The target was a methylated-DNA-[protein]-cysteine S-methyltransferase DNA binding domain-containing protein from Actinomycetota.

Target sequence: MKRAPTSSVGLAVRAGRRTGPTPYARAVLDVVDRIPPGRVLTYGDVAELMGRGSPRTVGAVLSEHGREVPWQRVVQASGRPAEPYLREALVLLVEEGCPVQGERVDLAAARWDGQDSTGGR

Starting nanobody, numbered sequentially rather than by an antibody scheme: EVQLVESGGGLVQPGGSLRLSCAASGFTVSVYPMAWFRQAPGKEREGVSGIFIALDRTYYADSVKGRFTISSDNAKNTVYLQMNSLRPEDTAVYYCARKKYGPGDDLDENYYHYWGKGTLVTVSS

Here is the predicted structure of the unmutated complex.
Amino acid sequence: MKRAPTSSVGLAVRAGRRTGPTPYARAVLDVVDRIPPGRVLTYGDVAELMGRGSPRTVGAVLSEHGREVPWQRVVQASGRPAEPYLREALVLLVEEGCPVQGERVDLAAARWDGQDSTGGR
Amino acid sequence: EVQLVESGGGLVQPGGSLRLSCAASGFTVSVYPMAWFRQAPGKEREGVSGIFIALDRTYYADSVKGRFTISSDNAKNTVYLQMNSLRPEDTAVYYCARKKYGPGDDLDENYYHYWGKGTLVTVSS
């Protein structure tokens, strides 16, 4: 299980000295922090909910700053968590009650609709 | 609420042994990386050993390899540190800690969010 999928986004790469988050990075982290346990978004879903950015730039933010947010709740379009922490993400996702089949989240069952509400999720 | 309670510290002679316990509540010990840290008087807190039970991974600071063993009893939701061949330089307050989310194998205290109050180990004649 050491080979990454074709996409290596997430906590896979350290690009150098850590810095504080940019306004874009903070916006990404704020979205991710809102994802409820047992639910997920794809990297593209995060960008779409923000109305800016891309799967790649979301992944870069999580790679550098993701230790403080539920990074495991952001998965690839296939439902697969990104390397190098795929196995770790699956442990957390299963604990949170997220439906997982093999190495993939069942997106049909687990995708968050993006709504914060006093009653809606 | 996440809580970590250390116990098992005390006074021991050089060459002796102690087993520390970290009883956890509010989470399952097997799901999150956990670690032992220690702080000797006048020194910075340093990582001692870590465990990620779900993935069967353990790791140790070089200074304790071969003398200390980290383990768990999942039924008791408890992590242990067996300390053998103790030396005076092992004297410290020992802390149990858990990461919030991050999965890495580091012993960087800045990535550990939840901490116990510590248990004192004194190794002296």

All structures were modelled, and every binding outcome is a prediction drawn from them, not a measurement.

## Mutant 1

Swapping Thr28Tyr, Pro103Ile and Gly104Trp into the starting nanobody, the first baseline, was predicted to be strongly deleterious. In CDR3, Pro103 had rested against target Trp71, Tyr85 and Glu88. Gly104 had only grazed target Tyr85, as CDR1 Thr28 had target Glu95. The mutant could not be docked reliably, perhaps because replacing both a rigid proline and a flexible glycine reshaped the loop.

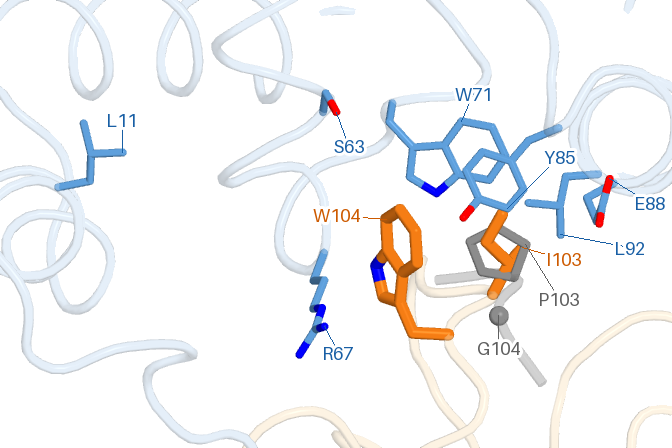
Pro103Ile and Gly104Trp with target Trp71, Tyr85 and Glu88, showing old side chains in gray, new ones in orange and target residues in blue. Throughout, dashed lines are the polar contacts of just the one model drawn; the text goes by what most predictions agree on, which may be fewer bonds.

## Mutant 2

Val31Ile, Tyr32Phe and Tyr101Thr together were predicted to be highly deleterious. CDR1 Val31 had contacted target Val91 and Glu95, and Tyr32 target Leu92. CDR3 Tyr101 had covered target Glu68, Val69 and Pro70, with a backbone hydrogen bond to Trp71. No dependable pose emerged. The CDR1 swaps were conservative, making loss of the broad ring at 101 the likelier cause.

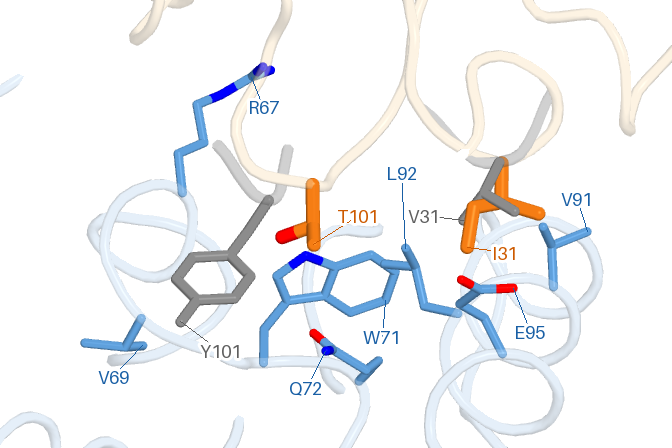
Tyr101Thr and Val31Ile, laid onto the baseline pose, with target Val69, Trp71, Val91 and Glu95.

## Mutant 3

For Val31Thr with Tyr101Arg, the predicted effect was strongly deleterious. The binding mode became uncertain. Threonine brought a hydroxyl to the hydrophobic contact with target Val91, while arginine replaced an aromatic ring with a positive charge near target Arg67 and Arg73. Either could have contributed.

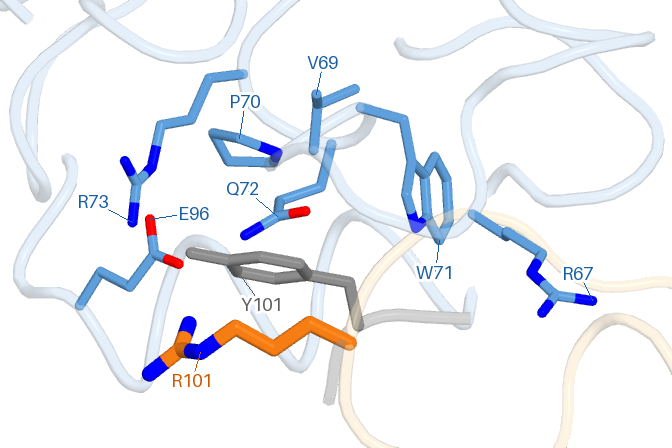
Tyr101Arg with target Arg67, Val69, Pro70, Trp71 and Arg73.

## Mutant 4

Ile53Thr and Lys99Glu were predicted to be strongly beneficial, and this mutant became the baseline. CDR3 Lys99 had sat close to the like-charged target Arg67, whereas Glu99 formed a salt bridge with it. As the pose shifted, nanobody Pro103 and Asp105 also engaged that arginine, by packing and a salt bridge respectively, and Asp105 hydrogen-bonded to target Tyr85. CDR2 position 53 made no lasting contact with either side chain, so turning repulsion into attraction was the more plausible explanation.

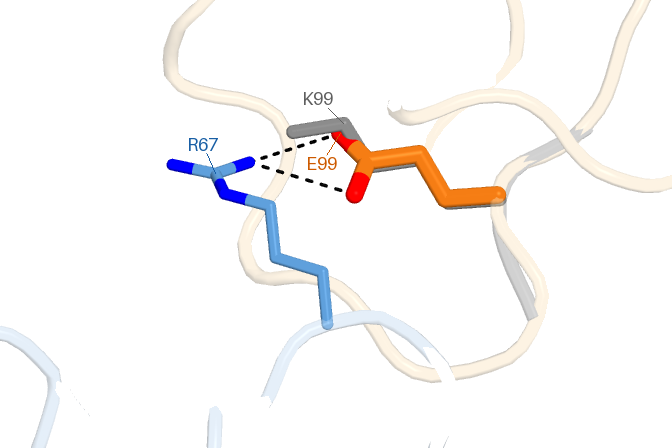
Lys99Glu with target Arg67, the old binder laid onto the new pose.

## Mutant 5

Combining Pro103Glu with Tyr111Gln was predicted to be severely deleterious. Both CDR3 residues had leaned on target Arg67, and Tyr111 had also hydrogen-bonded to target Arg18. No credible complex remained. Glutamate may have been repelled by target Glu88, one of the proline's partners, and glutamine offered no ring to lie against the arginine.

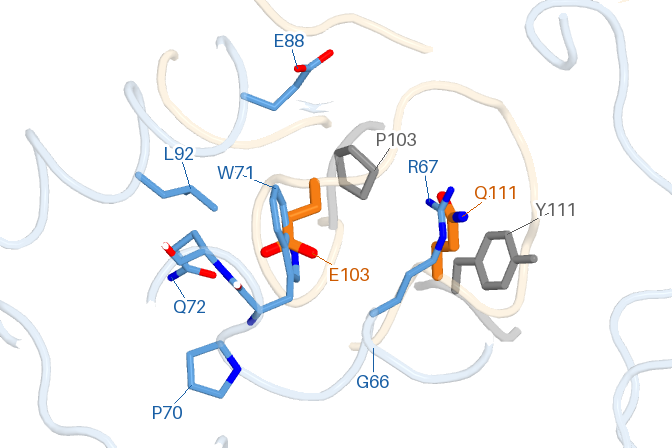
Pro103Glu and Tyr111Gln, laid onto the baseline pose, with target Arg67, Trp71 and Glu88.

## Mutant 6

Tyr32Arg, Leu55Val and His113Asp were predicted to be beneficial and were carried forward. In a shifted pose, Arg32 only brushed target Leu92 and Glu95, where tyrosine had packed against Leu92. The shorter CDR2 Val55 kept target Arg87 and Glu88 but lost Val91. Nanobody position 113 had no stable partner before or after. These contacts did not explain the gain.

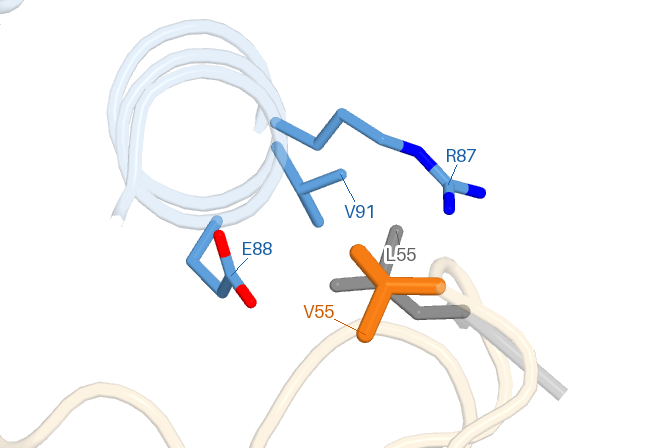
Leu55Val with target Arg87, Glu88 and Val91.

## Mutant 7

The prediction for Pro33Leu with Asp106Pro was strongly deleterious. CDR1 Pro33 had lightly touched target Leu92, and CDR3 Asp106 target Arg67; neither replacement held a contact. The pose moved, Pro103 and Asp105 lost target Arg67, and Asp105 lost its hydrogen bond to target Tyr85. Removing one proline and adding another may have distorted the loops supporting these contacts.

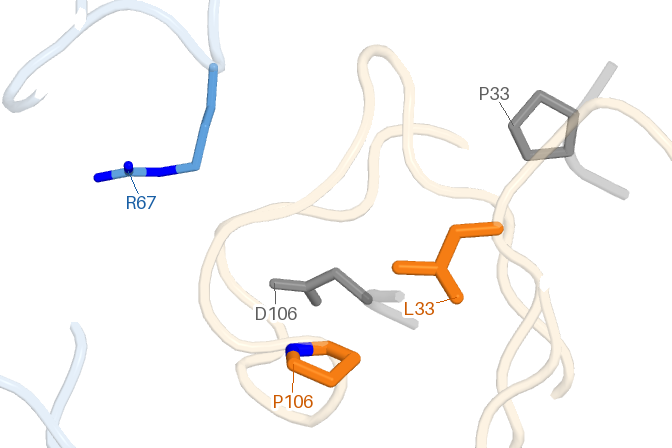
Asp106Pro and Pro33Leu with target Arg67.

## Mutant 8

Asp56Leu plus Pro103Ile was predicted to be markedly deleterious. CDR2 position 56 stayed out of steady contact. Ile103 retained target Trp71, Tyr85 and Glu88 but not Arg67, and nearby Asp105 lost both its packing and its hydrogen bond to target Tyr85. This suggested that proline helped position its neighbours, something hydrophobicity alone could not do.

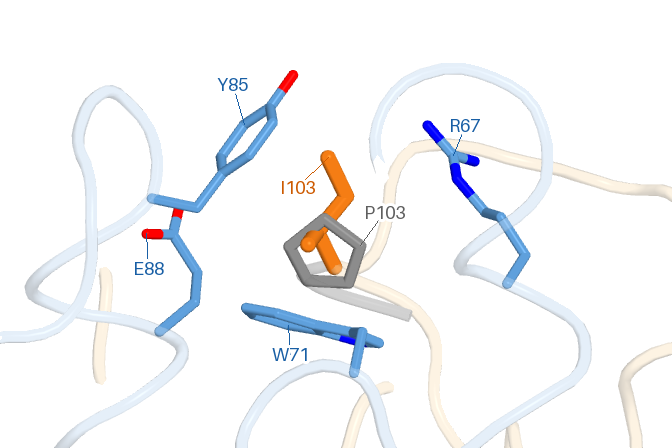
Pro103Ile with target Arg67, Trp71, Tyr85 and Glu88.

## Mutant 9

Two CDR3 swaps, Tyr101Trp and Asp106Tyr, were predicted to be deleterious. Trp101 preserved the tyrosine's contacts and added target Arg73. Tyr106 packed against target Val13 and Arg67 and hydrogen-bonded to the Gly16 backbone, exceeding the aspartate's light touch. The added contacts did not account for the result; the accompanying pose shift or the loss of an acid near target Arg67 may have outweighed them.

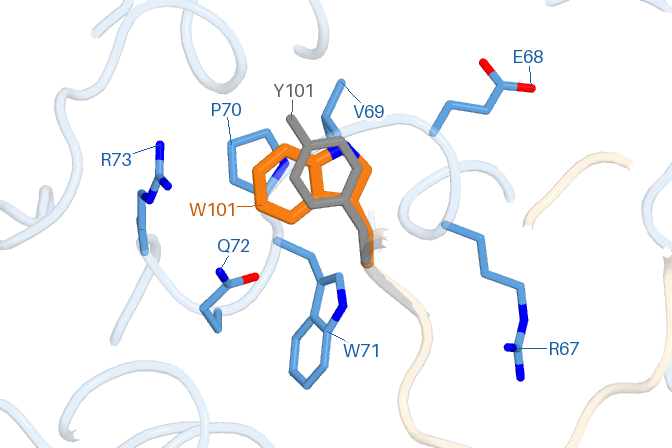
Tyr101Trp with target Glu68, Val69, Pro70, Trp71 and Arg73, the old binder laid onto the new pose.

## Mutant 10

Arg32Leu and Phe52His were predicted to be strongly deleterious. Leu32 settled against target Glu88, Val91 and Leu92, while CDR2 His52 traded phenylalanine's packing on Glu88 and Val91 for a hydrogen bond to Glu88. The nanobody repositioned: Val2 reached target Glu95, Val31 moved from there to target Arg87 and Glu88, and Ala54 and Val55 lost target Val91 and Arg87, respectively. The new contacts apparently could not replace the CDR2 packing.

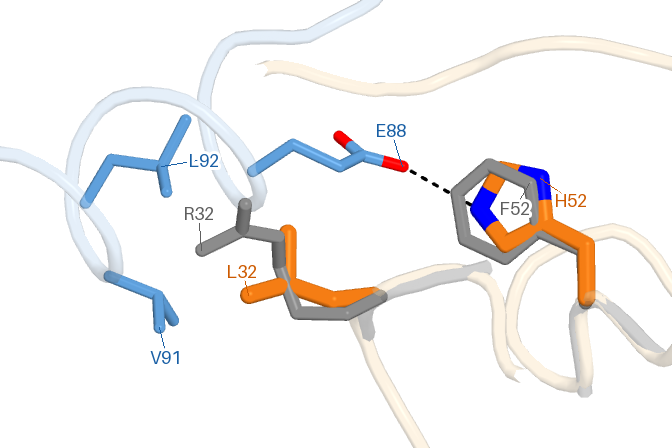
Arg32Leu and Phe52His with target Glu88, Val91 and Leu92, the old binder laid onto the new pose.

## Mutant 11

A deleterious effect was predicted for Phe52Asn, Tyr101Phe and Tyr111Thr. In the altered pose, Asn52 scarcely reached target Glu88 and no longer met Val91. Phe101 kept target Val69, Pro70 and the backbone bond to Trp71 but lost Glu68, while Thr111 still packed against target Arg67. Reduced coverage at nanobody positions 52 and 101 was a plausible cause.

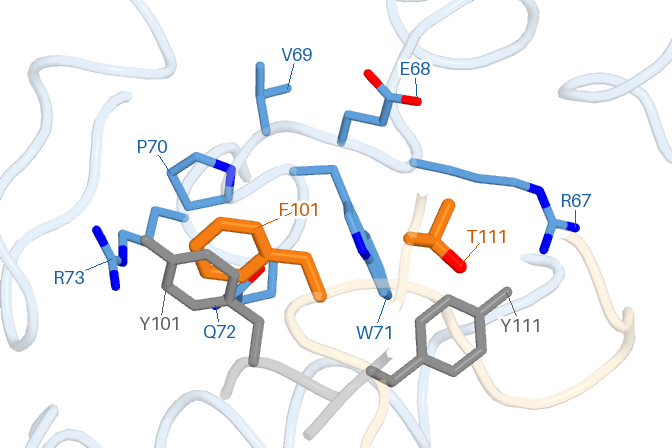
Tyr101Phe and Tyr111Thr with target Arg67, Glu68, Val69, Pro70 and Trp71.

## Mutant 12

Arg57Glu with Asp108Tyr was predicted to be beneficial and became the baseline. CDR2 Arg57 had formed a salt bridge with target Glu88; Glu57 paired with target Arg87 instead, despite lying near the like-charged Glu88. CDR3 Tyr108 packed against target Arg14, where aspartate had found no steady partner. With the pose shift, Pro103 reached target Met1, Asp105 hydrogen-bonded to the target Ala4 backbone, and Asp106 packed against target Arg67. Wider engagement of the target's N-terminal region may have helped, though neither swap was tested alone.

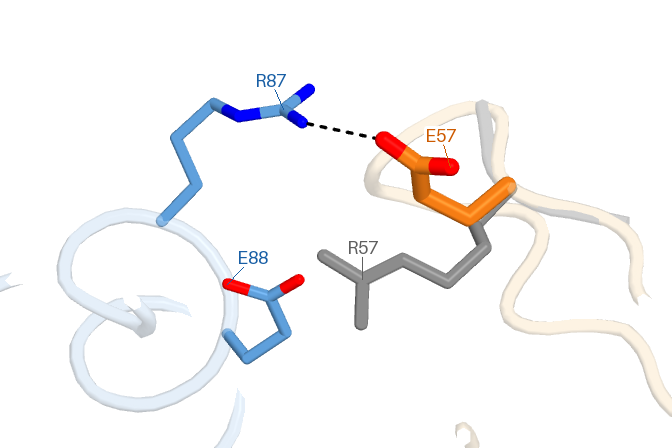
Arg57Glu with target Arg87 and Glu88, the old binder laid onto the new pose.

## Mutant 13

Together, Phe52Leu and Tyr111Trp were predicted to be highly deleterious. Leu52 kept target Glu88 but lost Val91 and Leu92, suggesting that it covered this hydrophobic patch less well than a ring. Trp111 retained target Arg67 and Glu68 but lacked tyrosine's hydrogen bond to Arg17. Although Glu99 regained a salt bridge to target Arg67 that was absent from the baseline, the contacts just acquired by Pro103, Asp105 and Asp106 disappeared.

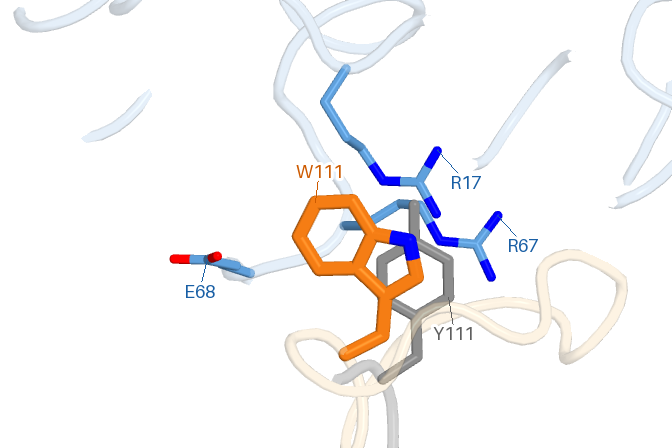
Tyr111Trp with target Arg17, Arg67 and Glu68.

## Mutant 14

Arg32Ser and Asp106Ala were predicted to be severely deleterious. In the current baseline, Arg32 formed a salt bridge with target Glu95, and Asp106 bridged to target Arg14 and Arg17. The small neutral replacements could support none of these pairings, which may explain why no reliable pose was found.

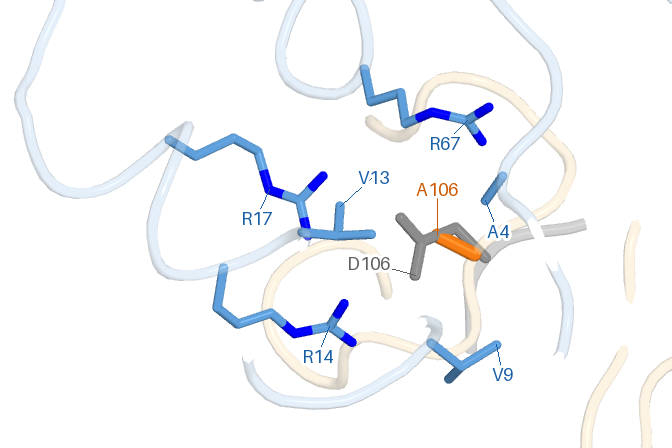
Asp106Ala, laid onto the baseline pose, with target Ala4, Arg14, Arg17 and Arg67.

## Mutant 15

For Val31Met with Pro103Gln, the prediction was strongly deleterious. Met31 kept the valine's partners. Gln103 gained a hydrogen bond to target Arg67 but lost Met1 and Glu88. The pose shifted, separating Phe52 from target Leu92, removing the Asp105 bond to target Ala4 and ending Asp106 packing on target Arg67. This again fitted a role for proline in shaping CDR3.

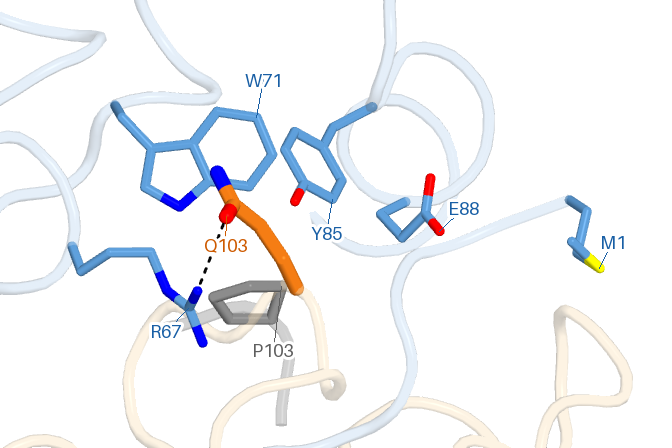
Pro103Gln with target Met1, Arg67, Trp71, Tyr85 and Glu88.

## Mutant 16

Pairing Tyr101Phe with Tyr111Glu was predicted to be highly deleterious. The complex could not be modelled with confidence. Phe101 had allowed a pose in mutant 11, so suspicion fell more on Glu111, which replaced a ring lying against target Arg67 and Glu68 with a charge that Glu68 could repel.

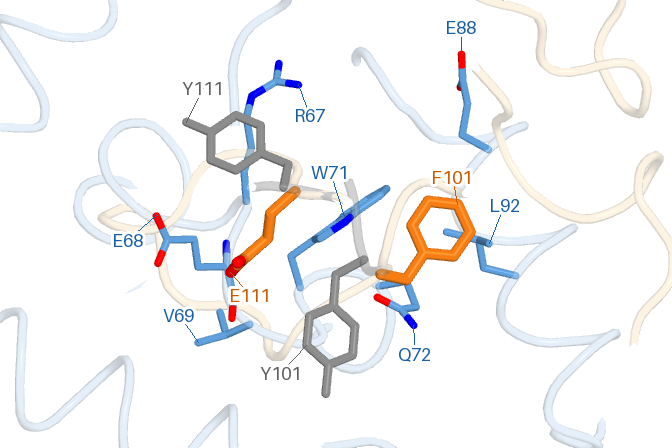
Tyr101Phe and Tyr111Glu, laid onto the baseline pose, with target Arg67, Glu68, Val69 and Trp71.

## Mutant 17

Arg32Val, Val55Gln and Asp105Val were predicted to be strongly deleterious. No trustworthy pose was obtained. Valine could reproduce neither the Arg32 salt bridge to target Glu95 nor the Asp105 bonds to target Arg67 and Tyr85. Gln55 also put a longer, polar side chain against target Arg87 and Glu88. The individual contributions could not be separated.

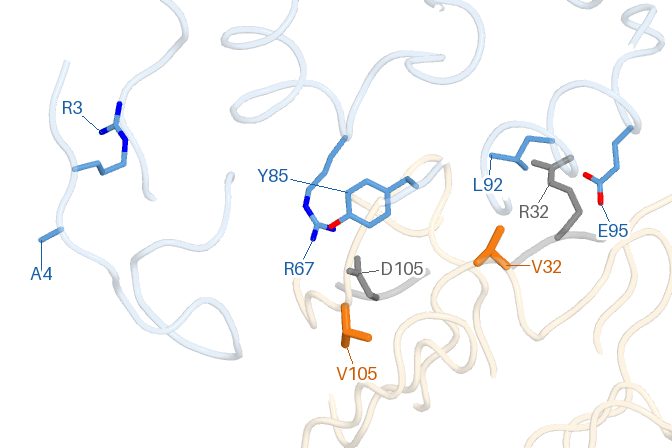
Asp105Val and Arg32Val with target Arg3, Ala4, Arg67, Tyr85 and Glu95.

## Mutant 18

Val31Ser with Tyr108Asp was predicted to be deleterious. Ser31 kept target Glu95 but lost Val91. Restoring aspartate at 108 removed the packing on target Arg14, and the Asp105 bond to target Ala4 and Asp106 packing on target Arg67 also vanished. Because Glu57 remained, this hinted that Tyr108 supported those contacts, although the Val31 swap confounded the comparison.

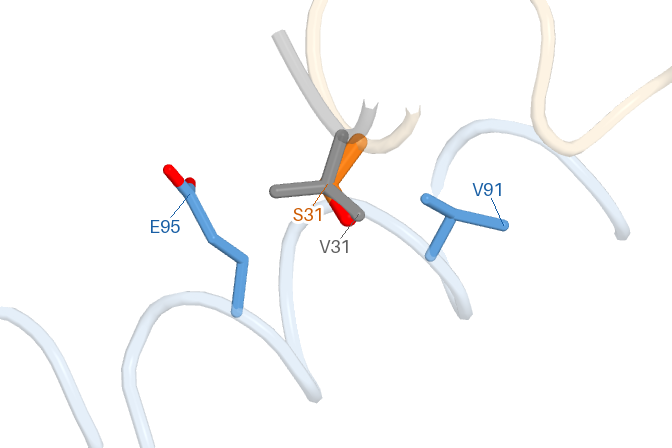
Val31Ser with target Val91 and Glu95.

## Final design and target preferences

Mutant 12 was the best design overall, with a confidently modelled interface and much better predicted binding than the start. It carried Tyr32Arg, Ile53Thr, Leu55Val, Arg57Glu, Lys99Glu, Asp108Tyr and His113Asp.

Final sequence: EVQLVESGGGLVQPGGSLRLSCAASGFTVSVRPMAWFRQAPGKEREGVSGIFTAVDETYYADSVKGRFTISSDNAKNTVYLQMNSLRPEDTAVYYCAREKYGPGDDLYENYYDYWGKGTLVTVSS

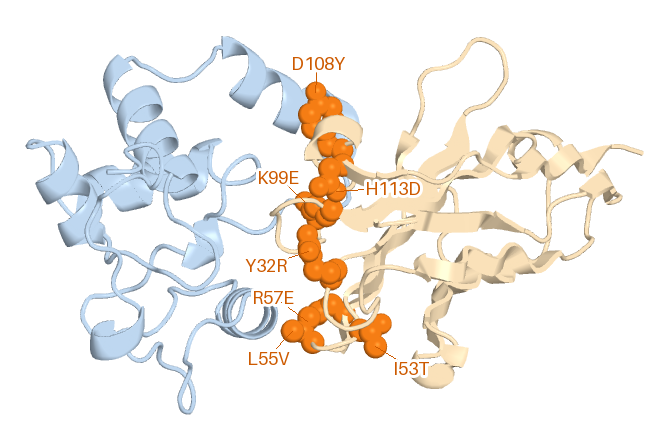
The final complex, with the target pale blue, the nanobody pale orange and side chains differing from the start as orange spheres.

Because swaps were always tested in groups, preferences at single positions remained inferences. The predictions favored an acidic CDR3 facing the target's arginines, with Asp105 pairing with target Arg67 and Asp106 with target Arg14 and Arg17. They also favored glutamate over lysine at nanobody position 99, although its salt bridge did not persist in the final model. Pro103 suited the surface around target Trp71 and Tyr85. Tyrosines were preferred at 101, over target Glu68 to Pro70; at 108, against target Arg14; and at 111, against target Arg67 and Glu68 with a hydrogen bond to Arg17.

Along the target helix from Arg87 to Glu95, the predictions favored hydrophobic packing by Val31, Phe52, Ala54 and Val55, flanked by complementary charges: Arg32 for target Glu95 and Glu57 for target Arg87. They disfavored positive charge beside target Arg67, removal of the acids at nanobody positions 105 and 106, and replacement of Phe52, Tyr101, Pro103 or Tyr111, even when a substitute added contacts of its own.